Design review of a minibinder against a bacterial N-acetyltransferase domain-containing protein

Target sequence: MLQMLELRTVGAPLAGPLGEFFERLRAAGDERQFHPHPLDRAEADRRTRYDGRDLYYVLMDEARVIGYGMLRGWDEGYDIPSLGIAVHPDERGKGLSRLIMLFLHAAAKRRGAGTVRLTVNADNATALRLYREIGYTLRDMGGGRLEGIIRL

Starting binder sequence: MKEIEIDFESFKDFEFKDFEDIILRIYRNPGGKYEAVLENKDGEKYEIPFESENEEEVLKYALKRFFY

The two are predicted to dock like this:
């Protein structure tokens, strides 16, 4: 059996798997590092019905959500989207965050964005290393947070 | 200036309107290398004519289509 990974937009049939993914992140305490919205089933339902200008994607391993990515800000009229990602706790250390980020940068560029930003806790050493390797320039925002910027 | 050459003739018949309507699948073939397929919302599929032991290279190759 060949392993297949799938990157796709969050859509209606994914509410169950996405809800399980959000609950697993919350159970692992990941809300401290990743909190764009609540991590519960109700929010998963809302994400699958989202119809605005922002972009939400999942990385699937068959029927299971193992990664989640977003580009936000266009709903509020910003020209520079903010990138967010999370990887299932059991799937970390496999390079999946890098794959999701490459996909999101292509999506942003397709949308005409010349720049992508993100924010990250200063104590998130793993994420900081990844963002620097990819090419983000990081600056202190105060309050224990950094802002990352990359030009596409 | 020269960029990486892409075979646009084989790709021009694959239609997609927007990146958000694309499903990208990456899988490991029997030979142990990675390949990719793009699928649009109409169910049409395009086999990316590239394989590599490096999954990231396959993704980068597939994504170049979205810059045109």

Every structure and effect on binding described here is computed, so each is a plausible estimate and none is a measurement.

1. L63Y changes Leu63 in the binder's second helix, which rests against Leu102, Phe103 and Ala106 of a target helix. With L63Y, the binder is predicted to bind far less avidly than the starting design, which remains the incumbent. Tyr63 keeps only the contact with target Ala106. A large ring with a polar tip probably fits this nonpolar patch less well than leucine does.

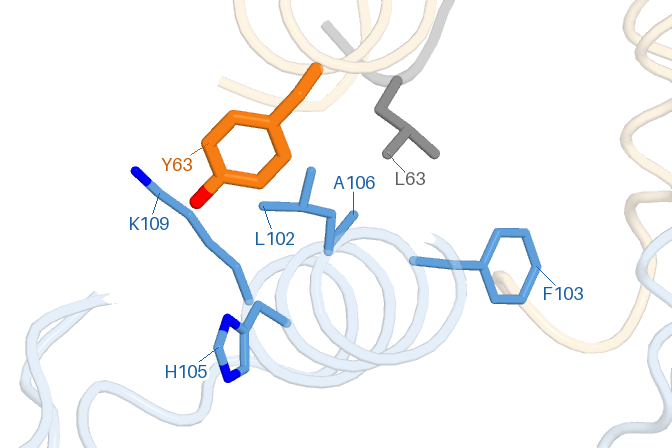
L63Y near target Leu102, Phe103 and Ala106, with the old side chain in gray, the new one in orange and target residues in blue. Throughout, dashed lines are the polar contacts of just the one model drawn; only those that persist from model to model count as bonds in the text.

2. E55R reverses the charge of Glu55, also in the binder's second helix, which touches target Leu99. The predicted effect on binding is favorable, and this mutant becomes the incumbent. Arg55 still meets target Leu99 and adds a hydrogen bond to the backbone of target Lys94, although binder Glu56 stops packing against target Arg98. The gain may arise because arginine has a long reach and, unlike glutamate, can donate a hydrogen bond to a backbone carbonyl.

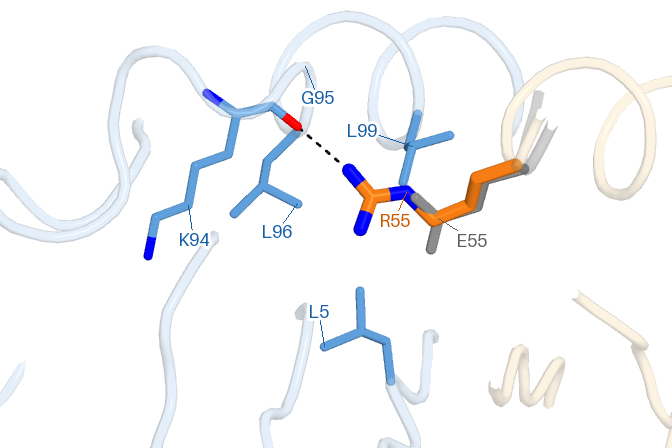
E55R with target Leu5, Lys94 and Leu99.

3. F19L shrinks Phe19, a binder loop residue lying against target Phe103, Ala106, Ala107 and Arg110. Per the model, F19L probably enhances recognition of the target, and it is carried forward with E55R. Leu19 keeps target Ala107 and Arg110, gives up the other helix contacts, and gains packing with target Leu55 and a backbone hydrogen bond to target Tyr57. Binder Phe16 also settles against target Arg110. The smaller side chain seems to let the loop sit closer to the target's sheet.

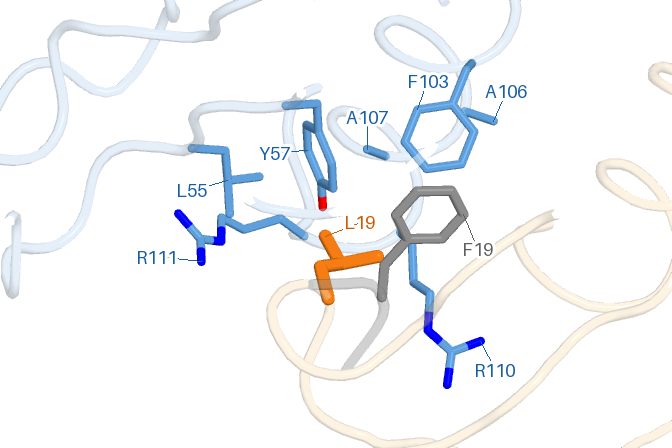
F19L among target Leu55, Tyr57, Phe103, Ala107 and Arg110.

4. L24S+K60F alters Leu24 in the binder's first strand, which pairs with the backbone of target Leu7 and touches target Phe103, and Lys60 in its second helix, which leans on target Leu102. In terms of predicted binding, the pair is a large step backward from the incumbent and is dropped. The model cannot place this mutant reliably, so its contacts are unknown. Serine may strip nonpolar cover from the paired strands, or phenylalanine may crowd the helices; the swaps cannot be judged separately.

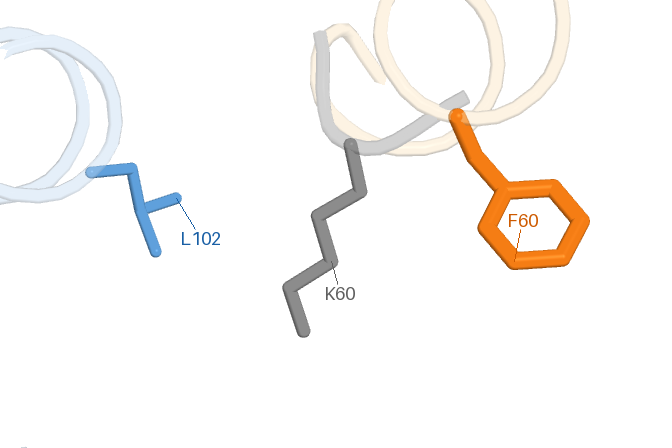
K60F beside target Leu102, with the mutant laid onto the earlier design's pose.

5. I23Y replaces Ile23 in the binder's first strand, which lies across target Glu6 and Arg8. For modelled binding to the target, I23Y is very harmful, and Ile23 stays. Tyr23 touches and hydrogen-bonds to target Arg8 but leaves Glu6, while binder Leu19 loses target Leu55. The new hydrogen bond apparently cannot make up for the fit of a compact, branched side chain against the target strand.

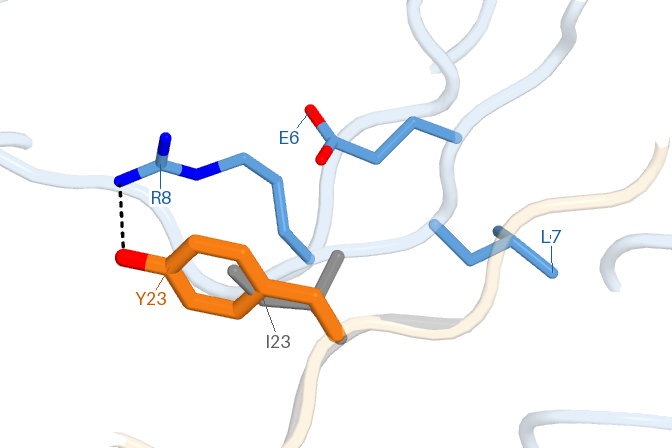
I23Y against target Glu6, Leu7 and Arg8.

6. E56K reverses the charge of Glu56 in the binder's second helix, which contacts target Arg98 and Leu102 and forms a salt bridge with that arginine. The E56K swap sharply reduces predicted affinity and is not kept. Lys56 loses the packing and the bridge and places a positive charge near target Arg98. Binder Leu19, Phe66 and Phe67 lose contacts as well. Turning an attraction into a repulsion is the likely cause.

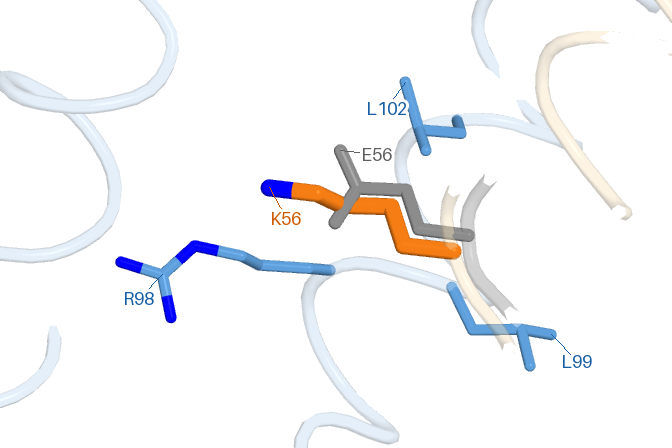
E56K with target Arg98, Leu99 and Leu102.

7. I23F puts a ring with no hydroxyl in place of binder Ile23, the strand residue spanning target Glu6 and Arg8. With I23F, the binder is expected to bind much less avidly, so the incumbent stands. Phe23 touches only target Arg8, binder Glu20 loses its backbone hydrogen bond to target Thr9, and binder Leu19 leaves target Leu55. Both aromatic swaps forfeit target Glu6, which suggests that the ring itself is the trouble.

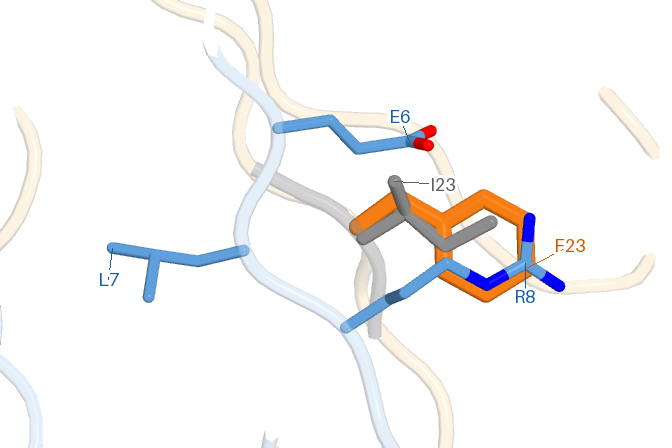
I23F against target Glu6, Leu7 and Arg8.

8. I26T makes Ile26 in the binder's first strand smaller and more polar; its contact is a backbone pairing with target Leu5. The computed effect on binding is essentially nil, and Ile26 is retained. Thr26 pairs in the same way, probably because that bond needs no particular side chain. Binder Arg28 gains target Met1, and binder Arg55 trades target Lys94 and Leu99 for the backbone of target Leu2, so its choice of partner appears flexible.

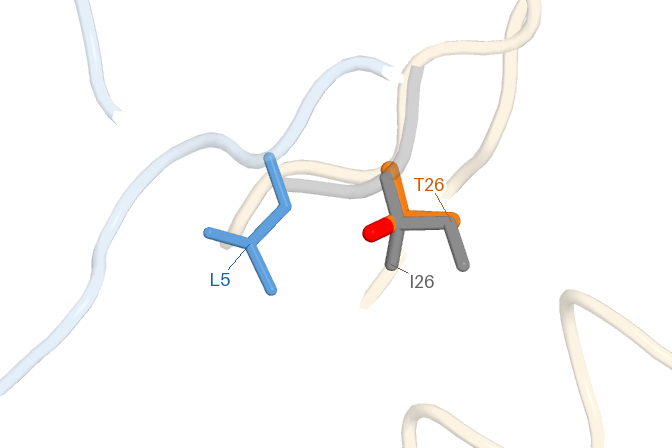
I26T beside target Leu5.

9. F16D puts an acid in place of Phe16 in the binder's first helix, which both packs against target Arg110 and makes a backbone hydrogen bond to it. Per the model, F16D probably impairs recognition of the target, and it is set aside. Asp16 only grazes the arginine. Binder Glu15 picks up a backbone bond to it, while binder Phe66 loses one. At this position, nonpolar contact with the arginine seems to be worth more than an opposite charge.

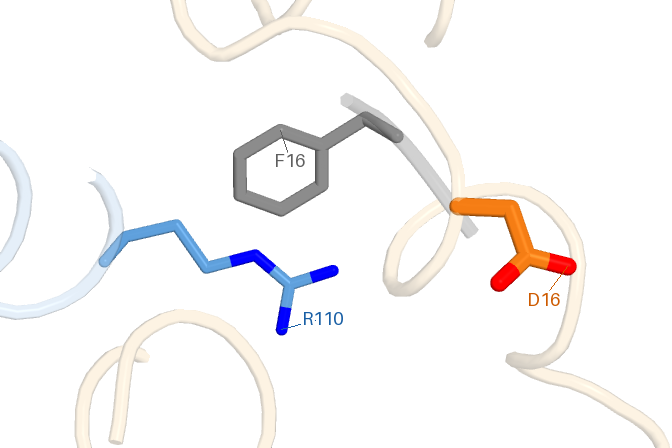
F16D near target Arg110, with the old binder laid onto the new pose.

10. F66Q changes Phe66, late in the binder's second helix, whose backbone hydrogen-bonds to target Arg110. In terms of predicted binding, F66Q is a step backward, and the incumbent is unchanged. Gln66 hardly reaches that arginine, binder Leu19 loses target Leu55 and Tyr57, and binder Leu63 loses target Leu102. Since the original contact runs through the backbone, the ring may act indirectly by supporting the binder's own shape.

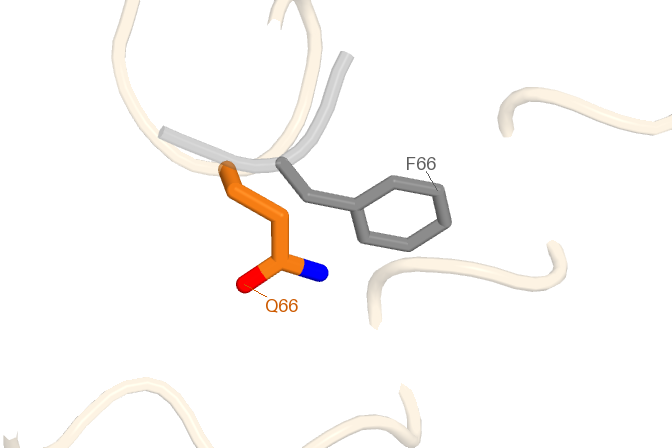
F66Q, with no target residue close enough to be drawn.

11. F16I offers a branched nonpolar side chain in place of binder Phe16, which holds target Arg110 through packing and a backbone hydrogen bond. For modelled binding to the target, F16I is inconsequential, and Phe16 stays. Ile16 preserves both interactions. Set beside the aspartate result, this suggests that the position benefits from nonpolar bulk but does not need a ring.

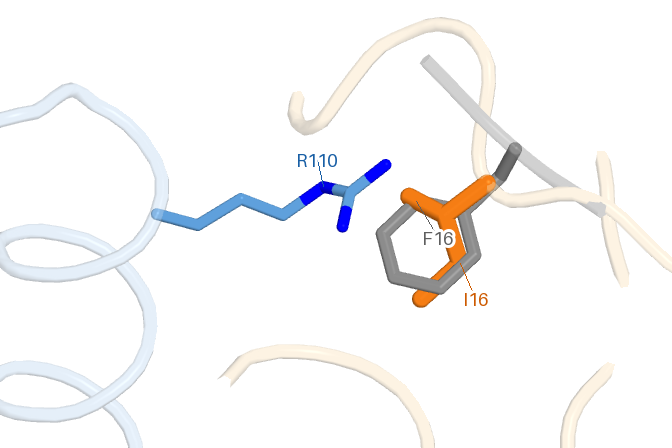
F16I beside target Arg110.

12. L63M gives a longer, unbranched side chain to binder Leu63, the helix residue seated on target Leu102, Phe103 and Ala106. The L63M swap reduces predicted affinity and is discarded. Met63 keeps target Phe103 and Ala106 but misses Leu102, and binder Phe66 loses its bond to target Arg110. Tyrosine also misses target Leu102, so leucine's branched shape is probably what lets it cover the whole patch.

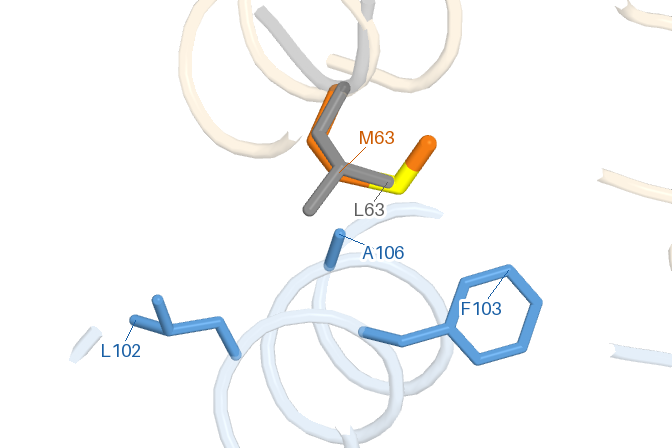
L63M with target Leu102, Phe103 and Ala106.

13. F16R+L59G changes binder Phe16, which lies against target Arg110, and Leu59 in the binder's second helix, which sits on target Leu99 and Leu102. With both swaps, the binder is predicted to bind far less avidly, and neither is adopted. Arg16 has no lasting contact and Gly59 merely brushes target Leu99. Binder Leu19 and Glu20 shed contacts, while binder Tyr68 finds target Leu102 and His105. Charge repulsion at position 16 could contribute, as could lost packing and a less stable helix at 59.

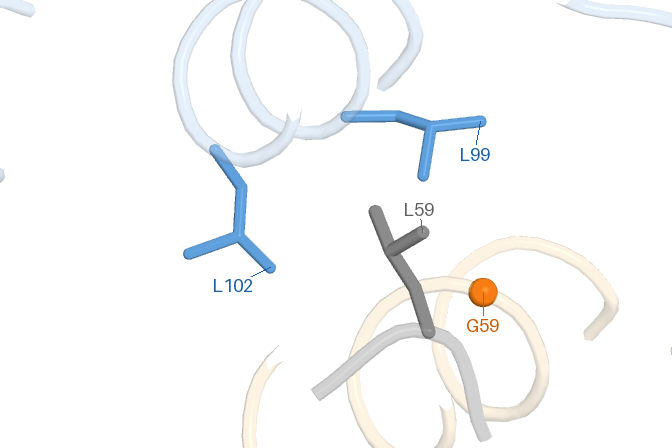
L59G near target Leu99 and Leu102.

14. I26L moves the side-chain branch of binder Ile26, the strand residue paired with the backbone of target Leu5. The predicted effect on binding is negligible, so the incumbent keeps isoleucine. Leu26 maintains the pairing, while binder Phe67 gains target Ala107 and binder Arg55 loses target Leu5. As with threonine, the backbone seems to do the work here.

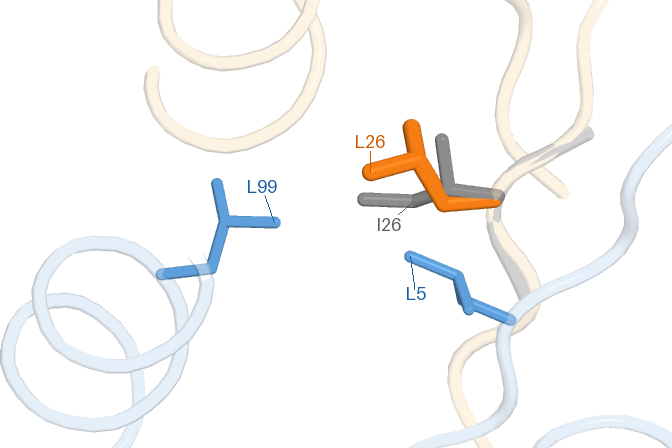
I26L with target Leu5 and Leu99.

15. I26M+L59K combines another swap at binder Ile26, paired with target Leu5, and a charge in place of binder Leu59, which covers target Leu99 and Leu102. Per the model, the pair probably impairs recognition severely, and it is dropped. No dependable bound arrangement emerges. The tolerance of position 26 so far makes lysine against two leucines the likelier cause, though this mutant does not isolate it.

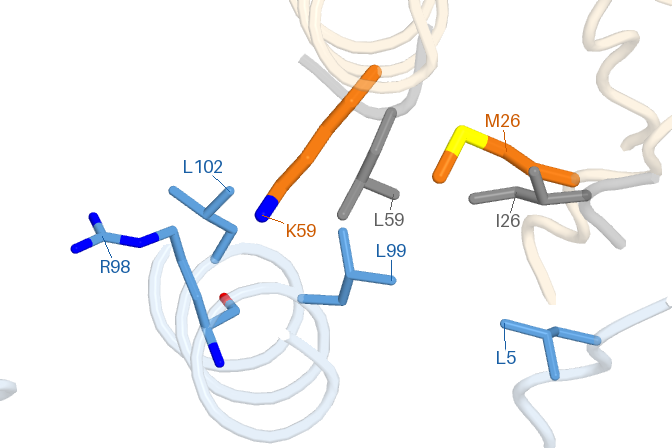
I26M+L59K laid onto the earlier design's pose, with target Leu5, Arg98, Leu99 and Leu102.

16. K17I+E20Q removes two charges from the binder loop. Lys17 has no regular partner on the target, while Glu20 touches target Thr9, makes a backbone hydrogen bond to it and forms a salt bridge with target Arg111. In terms of predicted binding, the pair is an improvement over the incumbent, and both swaps are carried forward. Ile17 takes over from binder Phe16 in packing against target Arg110. Gln20 exchanges the old contacts for packing with target Leu55 and hydrogen bonds to the backbones of target Gly52 and Asp54, while binder Ile22 now pairs with target Thr9. The nonpolar contact, the amide's hydrogen bonds and the longer strand pairing may all help, but neither swap can be credited alone.

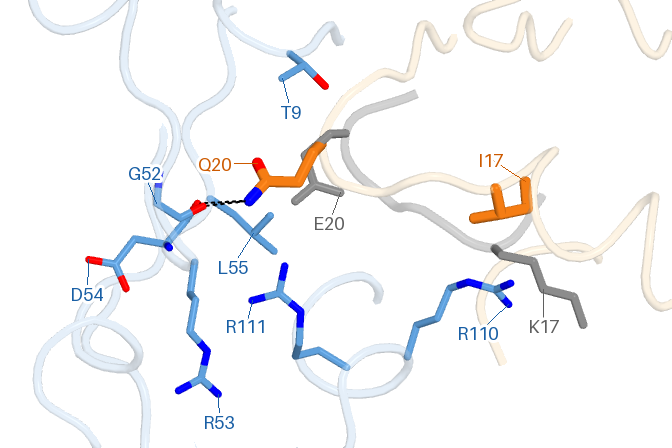
K17I+E20Q with target Thr9, Gly52, Asp54, Leu55, Arg110 and Arg111.

17. R25Y+I48V changes Arg25 in the binder's first strand and Ile48, a binder loop residue with no consistent target contact. Arg25 touches target Met4 and Glu6, forms a salt bridge with the latter and lies near the like charge of target Arg8. For modelled binding, the pair is harmful and is not kept. Tyr25 retains the packing without the bridge, and Val48 remains uninvolved. Binder Ile17 and Leu19 lose contacts as binder Phe16, Gln20 and Ile26 gain others. The missing bridge plausibly outweighs any relief from repulsion, although Val48 could also affect the fold.

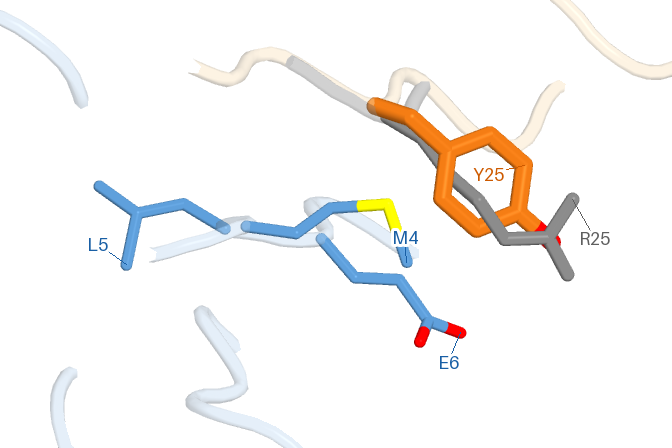
R25Y against target Met4, Leu5 and Glu6.

18. L59R changes only binder Leu59, the helix residue resting on target Leu99 and Leu102. The L59R swap greatly reduces predicted affinity, and leucine stays. The model gives no trustworthy placement from which to read contacts. A long, charged side chain probably cannot be buried against these leucines, a reading consistent with the paired mutants that carry glycine or lysine here.

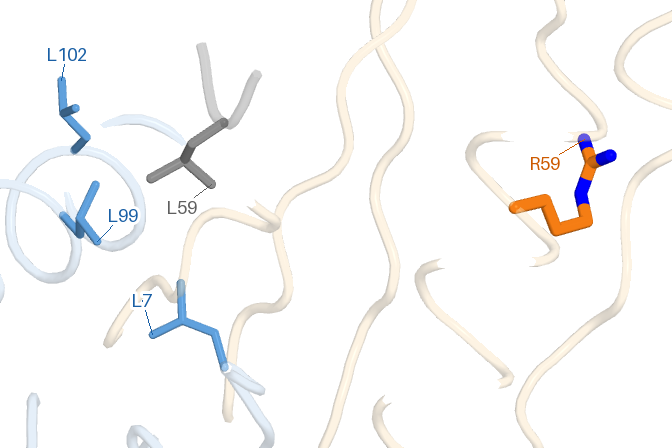
L59R laid onto the earlier design's pose, with target Leu7, Leu99 and Leu102.

The best design overall is K17I+F19L+E20Q+E55R. It is predicted to bind far better than the starting design, and its interface is modelled with confidence.

Final binder sequence: MKEIEIDFESFKDFEFIDLQDIILRIYRNPGGKYEAVLENKDGEKYEIPFESENREEVLKYALKRFFY

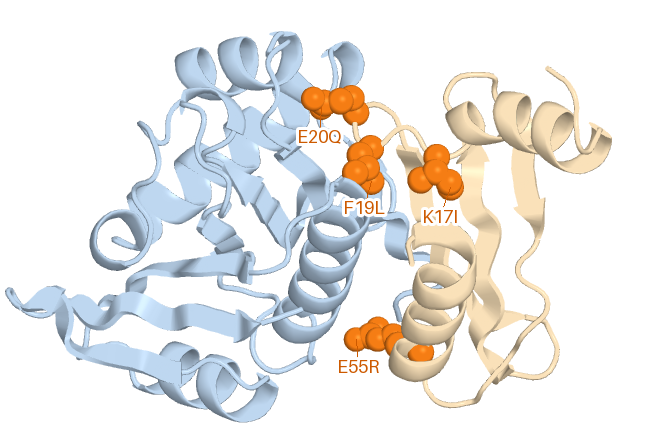
The whole final complex, with the target in pale blue, the binder in pale orange and side chains that differ from the start as orange spheres.

The predictions favor a binder that pairs a strand with the target's Gln3 to Thr9 segment and lays a helix along target Arg98 to Arg110. In the binder strand, positions 22, 24, 26 and 28 supply backbone hydrogen bonds, and 26 tolerates threonine or leucine. Position 23 prefers isoleucine to an aromatic ring. Binder Leu24 against target Phe103 and binder Arg25 opposite target Glu6 look worth keeping, though the evidence comes from paired swaps.

In the binder's second helix, the predictions favor leucines at 59 and 63 over target Leu99, Leu102, Phe103 and Ala106, together with arginine at 55, an acid at 56 facing target Arg98, and phenylalanine at 66. In and around the binder loop, they favor nonpolar bulk at 16 or 17 against target Arg110, leucine at 19 and, alongside Ile17, glutamine at 20. The changes they most clearly disfavor are a positive charge at binder position 56 or 59, an aromatic ring at 23 and tyrosine at 63.